# Editing a minibinder against MraZ

The target is the division/cell wall cluster transcriptional repressor MraZ from Mycoplasmatota: MNNIYGQFNRNLDDRNRVILPVKIRDLLGTKFYITIGMNGVIELRSEKEFQKLTESLTYESNFDPLVRKLKRFWLGNSQEIELDSQNRFIIPKTYLDKAAIQKEVLLLGVGDIVEIWNPQVYQQYLDSISEEELLEAANAFASRQNAFK

The starting design is a 92-residue minibinder: GLEELFDEAIRAAEQGDAEAAYRVFEEIYRRLEAGGPPENVRQQLEVIRQTLERVYLAGPDDEDYIPFNEATRKLLSLQFKVLQVLVNNWLQ

A model of the two together, with the target as the first chain:
């Protein structure tokens, strides 16, 4: 399936449920994983993408105690989610608290992963990034890709 | 040339002209796809495509619709600038 990009604004209902946008459901399926990422942002992964994460961490954790700490963090904070008949899912309260989400929810497609943000926190993040810094990062990334030709 | 198309796309995005931005993007897309672009270029093309589909093609009743307000215009302009950086590196 195609990757998903861009912002989708939603609201939590009284039971902390959010309706998953259809385009995101097409990416993730009706069963997927929720976790909190290294930057404190909620992440949604399809089963396939979650397997990639667990395989990478499991292989490296056999050789590195720091990677074993990362494995505990990501896998220990992960939960399987299943959509209800109205394409809604519950976001756990502990995740909402960590993400500072009260009612408004921003779902952000970044390819094969979907992030969940407080919209105002995301806007502050965007405001903190200078255009010059972002374009410099893009140039460095592109230069690394060209070197492998 | 392609540099002129990028300048035109960026200007159209900043001015809020979704139709012009879409039209110029389609021409950029056509030229780049013919050359077999690398993954980072292909991903950025899809990012821009999905933004334009939502600001220009989606109607207000569509769940995909986003308004082409000042924040979205700045976002689209930046998306084109990032694409230009990636393309310039690819075609050097």
């Amino acid at each position: 399936m195609n990757n998903i990009y861009g912002q989708f604004n939603r609201n939590l209902d009284d039971r902390n449920r959010v309706i998953l946008p259809v385009k995101i459901r097409d990416l993730l399926g009706t069963k997927f994983y929720i976790t909190i990422g290294m930057n404190g942002v909620i992440e949604l992964r399809s089963e396939k993408e979650f397997q990639k994460l667990t395989e990478s961490l499991t292989y490296e954790s056999n050789f590195d105690p720091l990677v074993r700490k990362l494995k505990r963090f990501w896998l220990g904070n992960s939960q399987e989610i299943e959509l209800d008949s109205q394409n809604r899912f519950i976001i756990p309260k502990t995740y909402l608290d960590k993400a500072a989400i009260q009612k408004e929810v921003l779902l952000l497609g970044v390819g094969d992963i979907v992030e969940i943000w407080n919209p105002q926190v995301y806007q502050q993040y965007l405001d903190s990034i200078s255009e010059e810094e972002l374009l410099e990062a893009a140039n460095a990334f592109a230069s690394r890709q060209n070197a492998f030709k | 040339g392609l540099e002129e198309l990028f300048d035109e796309a960026i200007r159209a995005a900043e001015q809020g002209d979704a139709e012009a931005a879409y039209r110029v993007f389609e021409e950029i897309y056509r030229r780049l796809e013919a050359g077999g672009p690398p993954e980072n270029v292909r991903q950025q093309l899809e990012v821009i495509r999905q933004t334009l589909e939502r600001v220009y093609l989606a109607g207000p009743d569509d769940e995909d619709y986003i308004p082409f307000n000042e924040a979205t215009r700045k976002l689209l302009s930046l998306q084109f600038k990032v694409l230009q950086v990636l393309v310039n590196n690819w075609l050097q």

The site has two parts. Near the target's N-terminus, Tyr5 lies in a loop, followed by a strand running from Gln7 to Arg10, with helical Lys23 nearby. Toward the C-terminus, a helical surface presents Glu131, Leu134, Ala138, Asn139, Phe141, Ala142 and Ser143. The binder meets the first part with helix 3 and the loop after it, and the second mainly with helix 4.

All structures and binding outcomes here come from computation, and none has been measured. Each new design is made from, and compared with, the working design, meaning the best one so far.

## Arg54Leu

Binder Arg54, in helix 3, hydrogen-bonds to the backbone of target Gln7 and rests against Phe8. What happens with leucine in its place?

Result: The edit is predicted to be deleterious and is dropped. No reliable binding arrangement emerges, so the new contacts are unknown. Leucine's side chain cannot hydrogen-bond, which may leave the strand's backbone without a partner.

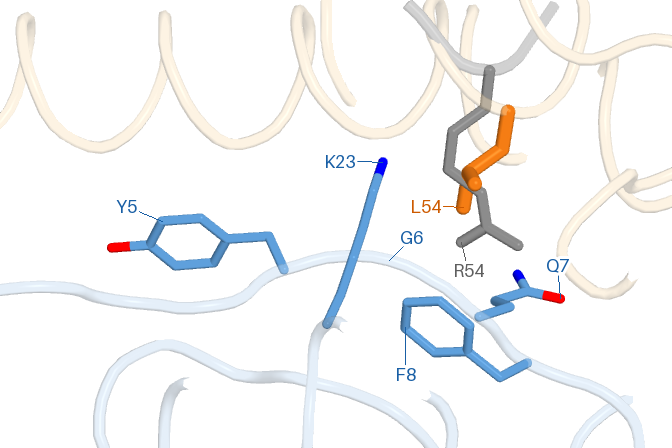
Arg54Leu near target Gln7 and Phe8, with the old side chain gray, the new one orange and target residues blue. Here and below, any dashes link polar atoms that lie close in one sampled model; a bond that most other predictions lack is treated as absent in the text.

## Arg54Ile + Asn89Gly

Binder Arg54 contacts target Gln7 and Phe8. Binder Asn89, in helix 4, hydrogen-bonds to target Asn139, Ser143 and Asn146 and touches Ala142. How do isoleucine and glycine fare?

Result: The pair comes out behind in the prediction, and the starting design stays. Placement on the target is again uncertain. Both edits remove polar side chains, and glycine can loosen a helix, but their effects cannot be separated.

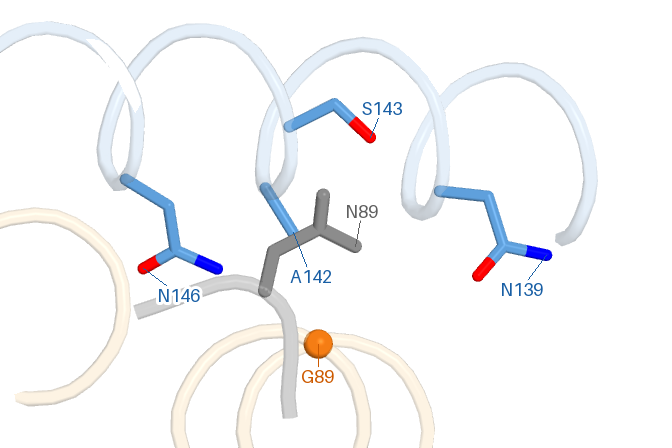
Asn89Gly beside target Asn139, Ala142, Ser143 and Asn146.

## Arg54Gln

Glutamine is shorter than arginine, polar and uncharged. What does it do where binder Arg54 meets target Gln7 and Phe8?

Result: The edit is computed to be strongly favorable and enters the working design. Gln54 keeps the bond to the Gln7 backbone but leaves Phe8. Binder Gln50 trades backbone bonds at target Asn3 and Tyr5 for a bond to Lys23, and binder Glu63 now lies against target Arg10. Arginine made the Gln7 bond too, so the gain may come from shedding bulk, or positive charge near target Arg10 and Lys23.

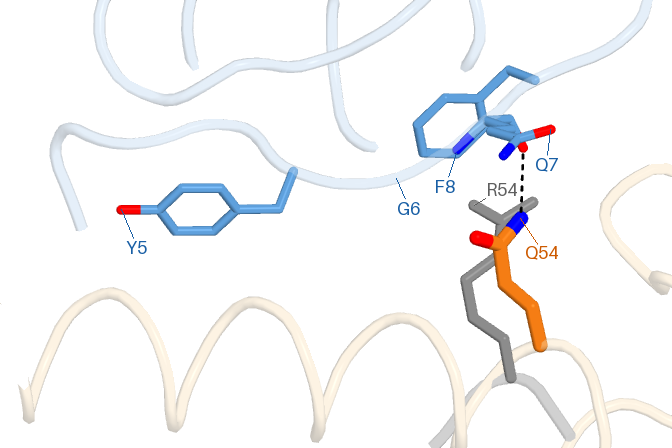
Arg54Gln with target Tyr5, Gly6, Gln7 and Phe8.

## Glu46Arg + Ile66Glu

Binder Glu46, in helix 3, lies against target Met1 and Tyr5, while the binder's loop residue Ile66 only grazes Gln7. What follows from reversing one charge and adding another?

Result: The design falls far behind in the prediction and is discarded. With no dependable model of the complex, the cause is unclear, and either edit could be responsible.

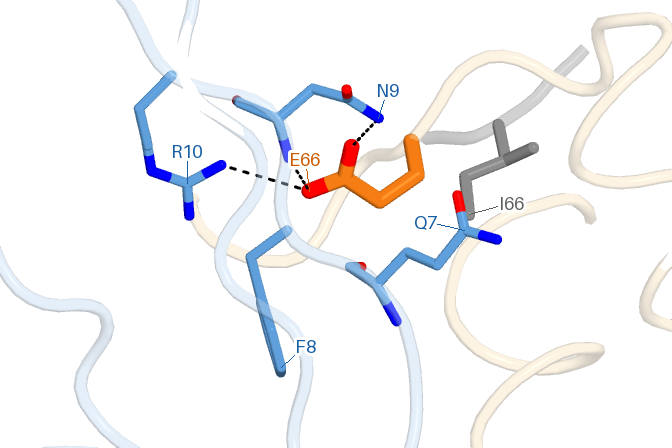
Ile66Glu beside target Gln7, Phe8, Asn9 and Arg10.

## Asn40Leu

Binder Asn40, in helix 3, sits against target Phe141. How does a hydrophobic residue of similar size compare?

Result: Leucine is predicted to be beneficial and is carried forward. It touches target Phe141, Ala142 and Gln145, and binder Val82 gains contact with target Leu135. An aromatic ring and an alanine probably suit leucine better than a polar amide.

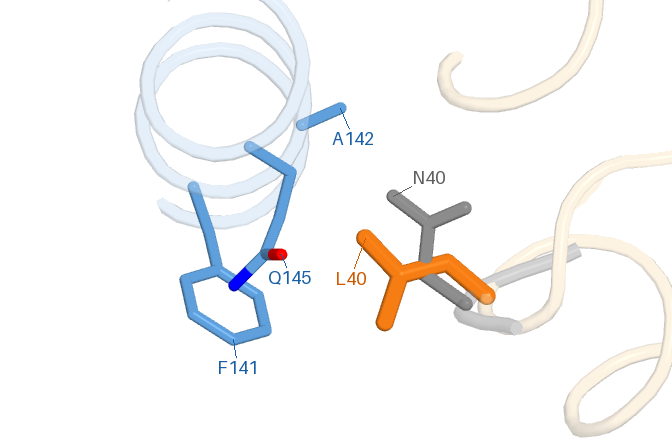
Asn40Leu with target Phe141, Ala142 and Gln145.

## Leu40Met + Gln50His

Binder Leu40 touches target Phe141, Ala142 and Gln145. Binder Gln50, in helix 3, rests on target Tyr5 and hydrogen-bonds to Lys23. What do methionine and histidine change?

Result: Together they are computed to be strongly unfavorable, and neither is kept. Met40 reaches the same residues as leucine, while His50 keeps Tyr5 but loses Lys23. That bond is a possible cause, though methionine's flexibility could also matter, and neither edit is tested alone.

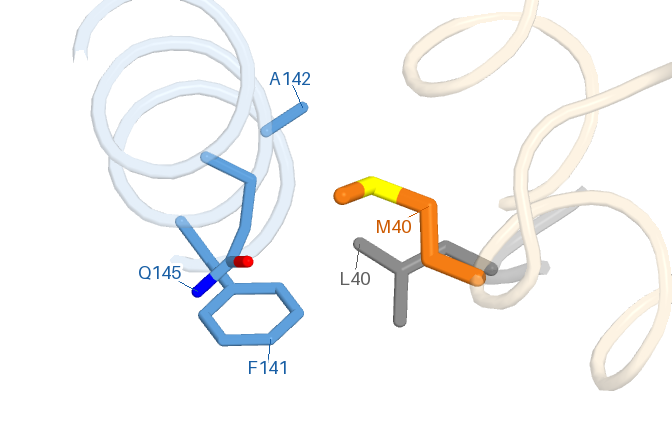
Leu40Met with target Phe141, Ala142 and Gln145.

## Leu86Phe

Binder Leu86, in helix 4, contacts target Ala138. What is the effect of an aromatic ring here?

Result: The edit is predicted to be neutral, so leucine stays. Phe86 reaches both Ala138 and Ala142, but binder Val82 and Val85 lose touch with target Leu135. The gains and losses may cancel.

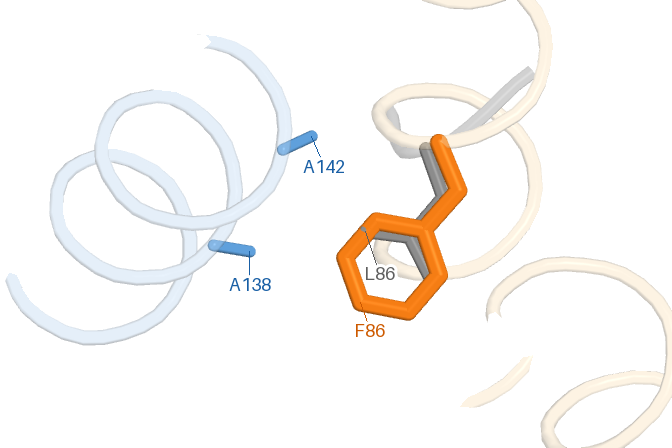
Leu86Phe facing target Ala138 and Ala142.

## Glu63Trp

Binder Glu63, in a loop, lies against target Arg10, forming a salt bridge and a backbone hydrogen bond with it. How does tryptophan do?

Result: It comes out behind in the prediction and is set aside. Trp63 touches target Arg10 and Ile19 but makes neither polar interaction. The added hydrophobic contact apparently does not replace an acidic partner for the arginine.

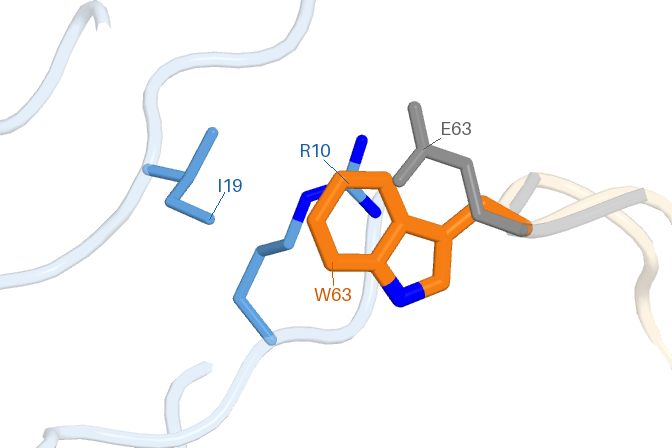
Glu63Trp with target Arg10 and Ile19.

## Asn89Ser

Binder Asn89 hydrogen-bonds to target Asn139, Ser143 and Asn146 and touches Ala142. What does a smaller polar side chain do?

Result: Serine is computed to be unfavorable, and asparagine remains for now. Ser89 bonds only to Asn146. It is probably too short to cover the neighboring stretch of target helix.

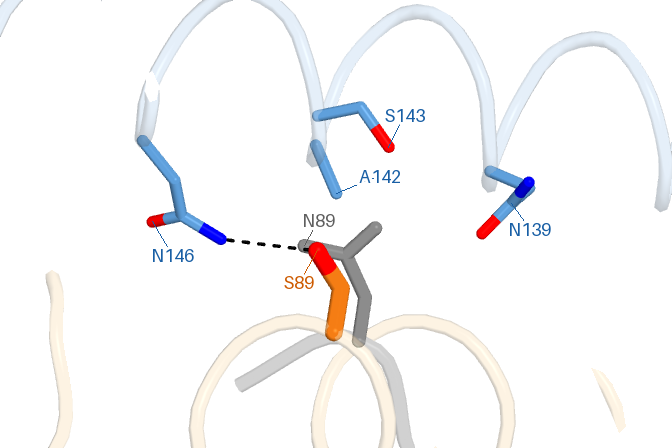
Asn89Ser beside target Asn139, Ala142, Ser143 and Asn146.

## Val47Ile

Binder Val47, in helix 3, leans on target Tyr5. Does an extra carbon matter?

Result: The designs come out level in the prediction, and valine stays. Ile47 also contacts Tyr5 and finds no new partner, suggesting that either branched side chain serves.

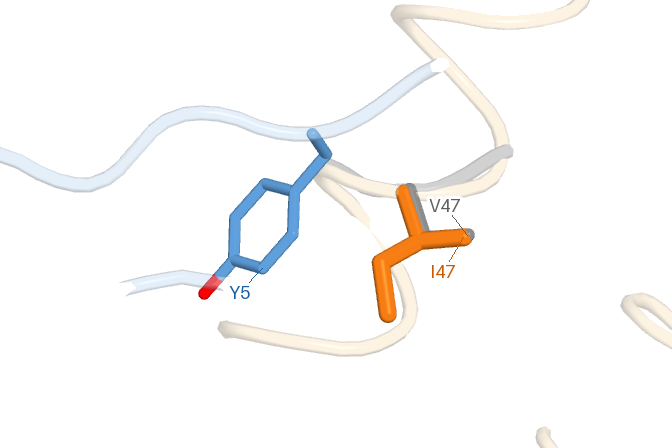
Val47Ile against target Tyr5.

## Leu75Met

Binder Leu75, in helix 4, makes only glancing contact with target Gln7. What changes with methionine?

Result: The predicted effect is neutral, and the edit is not adopted. Met75 has no persistent contact with the target, so this position probably contributes little directly.

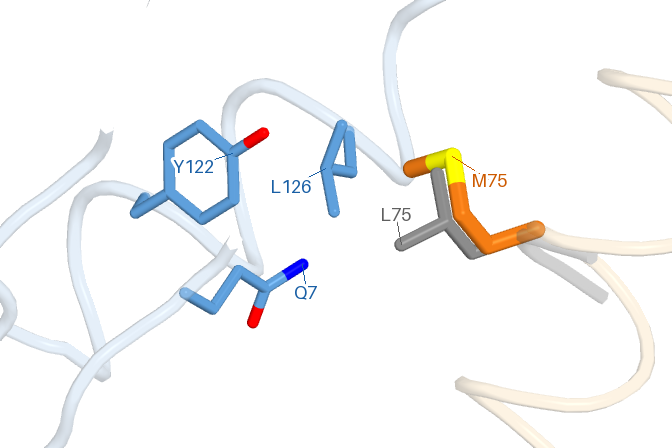
Leu75Met near target Gln7, Tyr122 and Leu126.

## Glu63Gln + Asn89Ile

Binder Glu63 pairs with target Arg10, and binder Asn89 bonds to target Asn139, Ser143 and Asn146. How do an uncharged amide and a hydrophobic residue compare?

Result: The combination is predicted to be deleterious and is dropped. Gln63 still touches Arg10, without the salt bridge or backbone bond. Ile89 rests on Asn139 and Ala142 but forms no hydrogen bonds. Either loss could contribute.

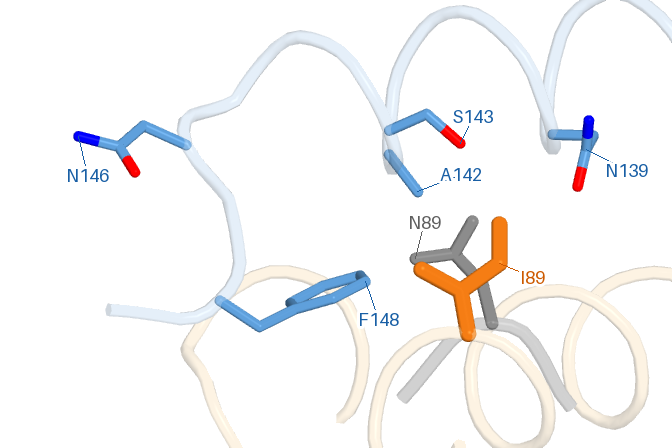
Asn89Ile with target Asn139, Ala142, Ser143, Asn146 and Phe148.

## Thr72Asn + Asn89His

Binder Thr72, in helix 4, has no lasting target contact. Binder Asn89 still bonds to target Asn139, Ser143 and Asn146. What do asparagine and histidine bring?

Result: The pair comes out ahead in the prediction, and both edits join the working design. Asn72 hydrogen-bonds to target Gln7. His89 gives up asparagine's bonds and lies against target Ala142, Ser143 and Phe148, so those bonds are not indispensable.

Elsewhere, binder Pro38 meets target Phe148, and binder Lys74 bonds to the backbone of target Leu126 and Asp127, while binder Leu40, Val82 and Leu86 lose some packing. The new bonds and ring contacts plausibly outweigh the losses, but neither edit can be credited alone.

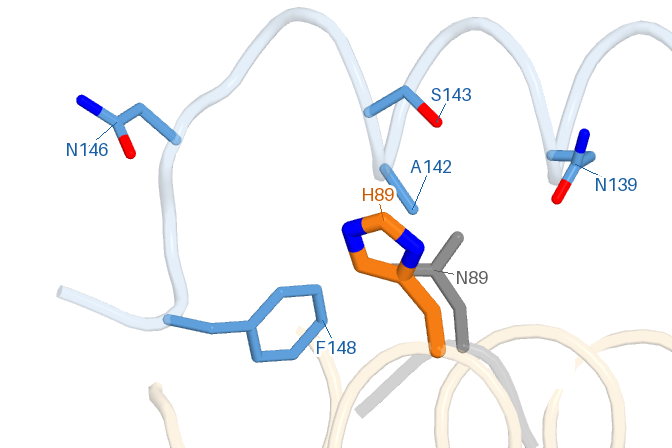
Asn89His with target Asn139, Ala142, Ser143, Asn146 and Phe148.

## Glu63Asp

Binder Glu63 now lies against target Arg10 and forms a salt bridge with it. What happens with a shorter acid?

Result: The edit is computed to be neutral, and glutamate stays. Asp63 replaces those contacts with a backbone hydrogen bond to Arg10. Negative charge near the arginine may matter more than this particular salt bridge.

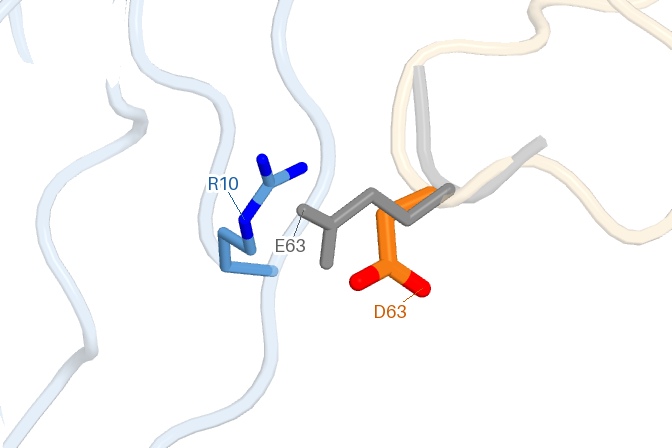
Glu63Asp beside target Arg10.

## Gln54Trp

Binder Gln54 hydrogen-bonds to the backbone of target Gln7. How does a large aromatic side chain fare there?

Result: Tryptophan is predicted to be strongly deleterious, so glutamine stays. Trp54 spreads over target Tyr5, Gly6 and Phe8 but loses the Gln7 bond. Taken with the other variants, this suggests that the strand prefers a modestly sized polar partner to more hydrophobic surface.

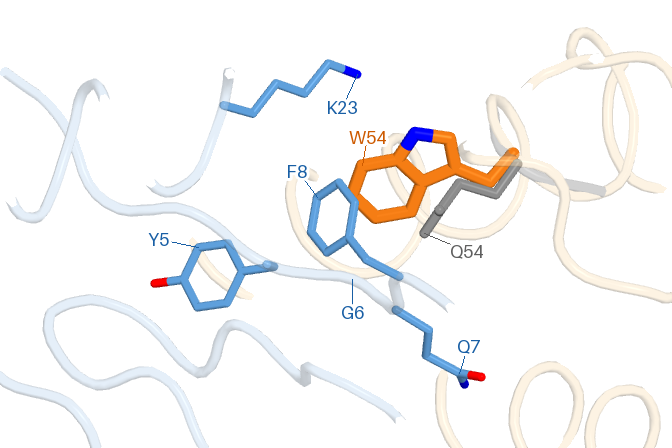
Gln54Trp with target Tyr5, Gly6, Gln7, Phe8 and Lys23.

## The final design

The best design carries Asn40Leu + Arg54Gln + Thr72Asn + Asn89His. It comes out far ahead of the start in the prediction, and its interface is modelled with confidence.

Its sequence is: GLEELFDEAIRAAEQGDAEAAYRVFEEIYRRLEAGGPPELVRQQLEVIRQTLEQVYLAGPDDEDYIPFNEANRKLLSLQFKVLQVLVNHWLQ

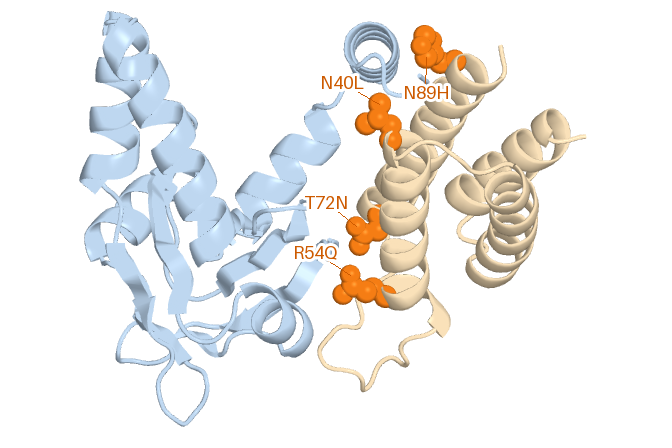
The final complex, with the target pale blue, the binder pale orange and the side chains that differ from the start as orange spheres.

## What this target wants from a binder

At the target's N-terminal strand, the predictions favor polar partners. The clearest preference is glutamine at binder position 54, bonded to the Gln7 backbone. An acid at 63 suits target Arg10, and valine or isoleucine at 47 suits Tyr5.

Toward the target's C-terminus, they favor leucine at binder position 40, against Phe141. Histidine at 89, reaching Phe148, is favored together with asparagine at 72, which bonds to Gln7. Unedited binder residues complete the modelled interface: Lys74 bonds to the target backbone, Lys81 pairs with Glu131, and Leu78, Val82 and Val85 cover Leu134 and Ala138.

The predictions argue against hydrophobic residues at 54, tryptophan at 63 and a small side chain at 89. Glu46Arg + Ile66Glu, Leu40Met + Gln50His and Glu63Gln + Asn89Ile are disfavored as pairs. The swaps at 47, 75 and 86 bring no computed gain, and touching more of the target is not enough in itself to improve a design.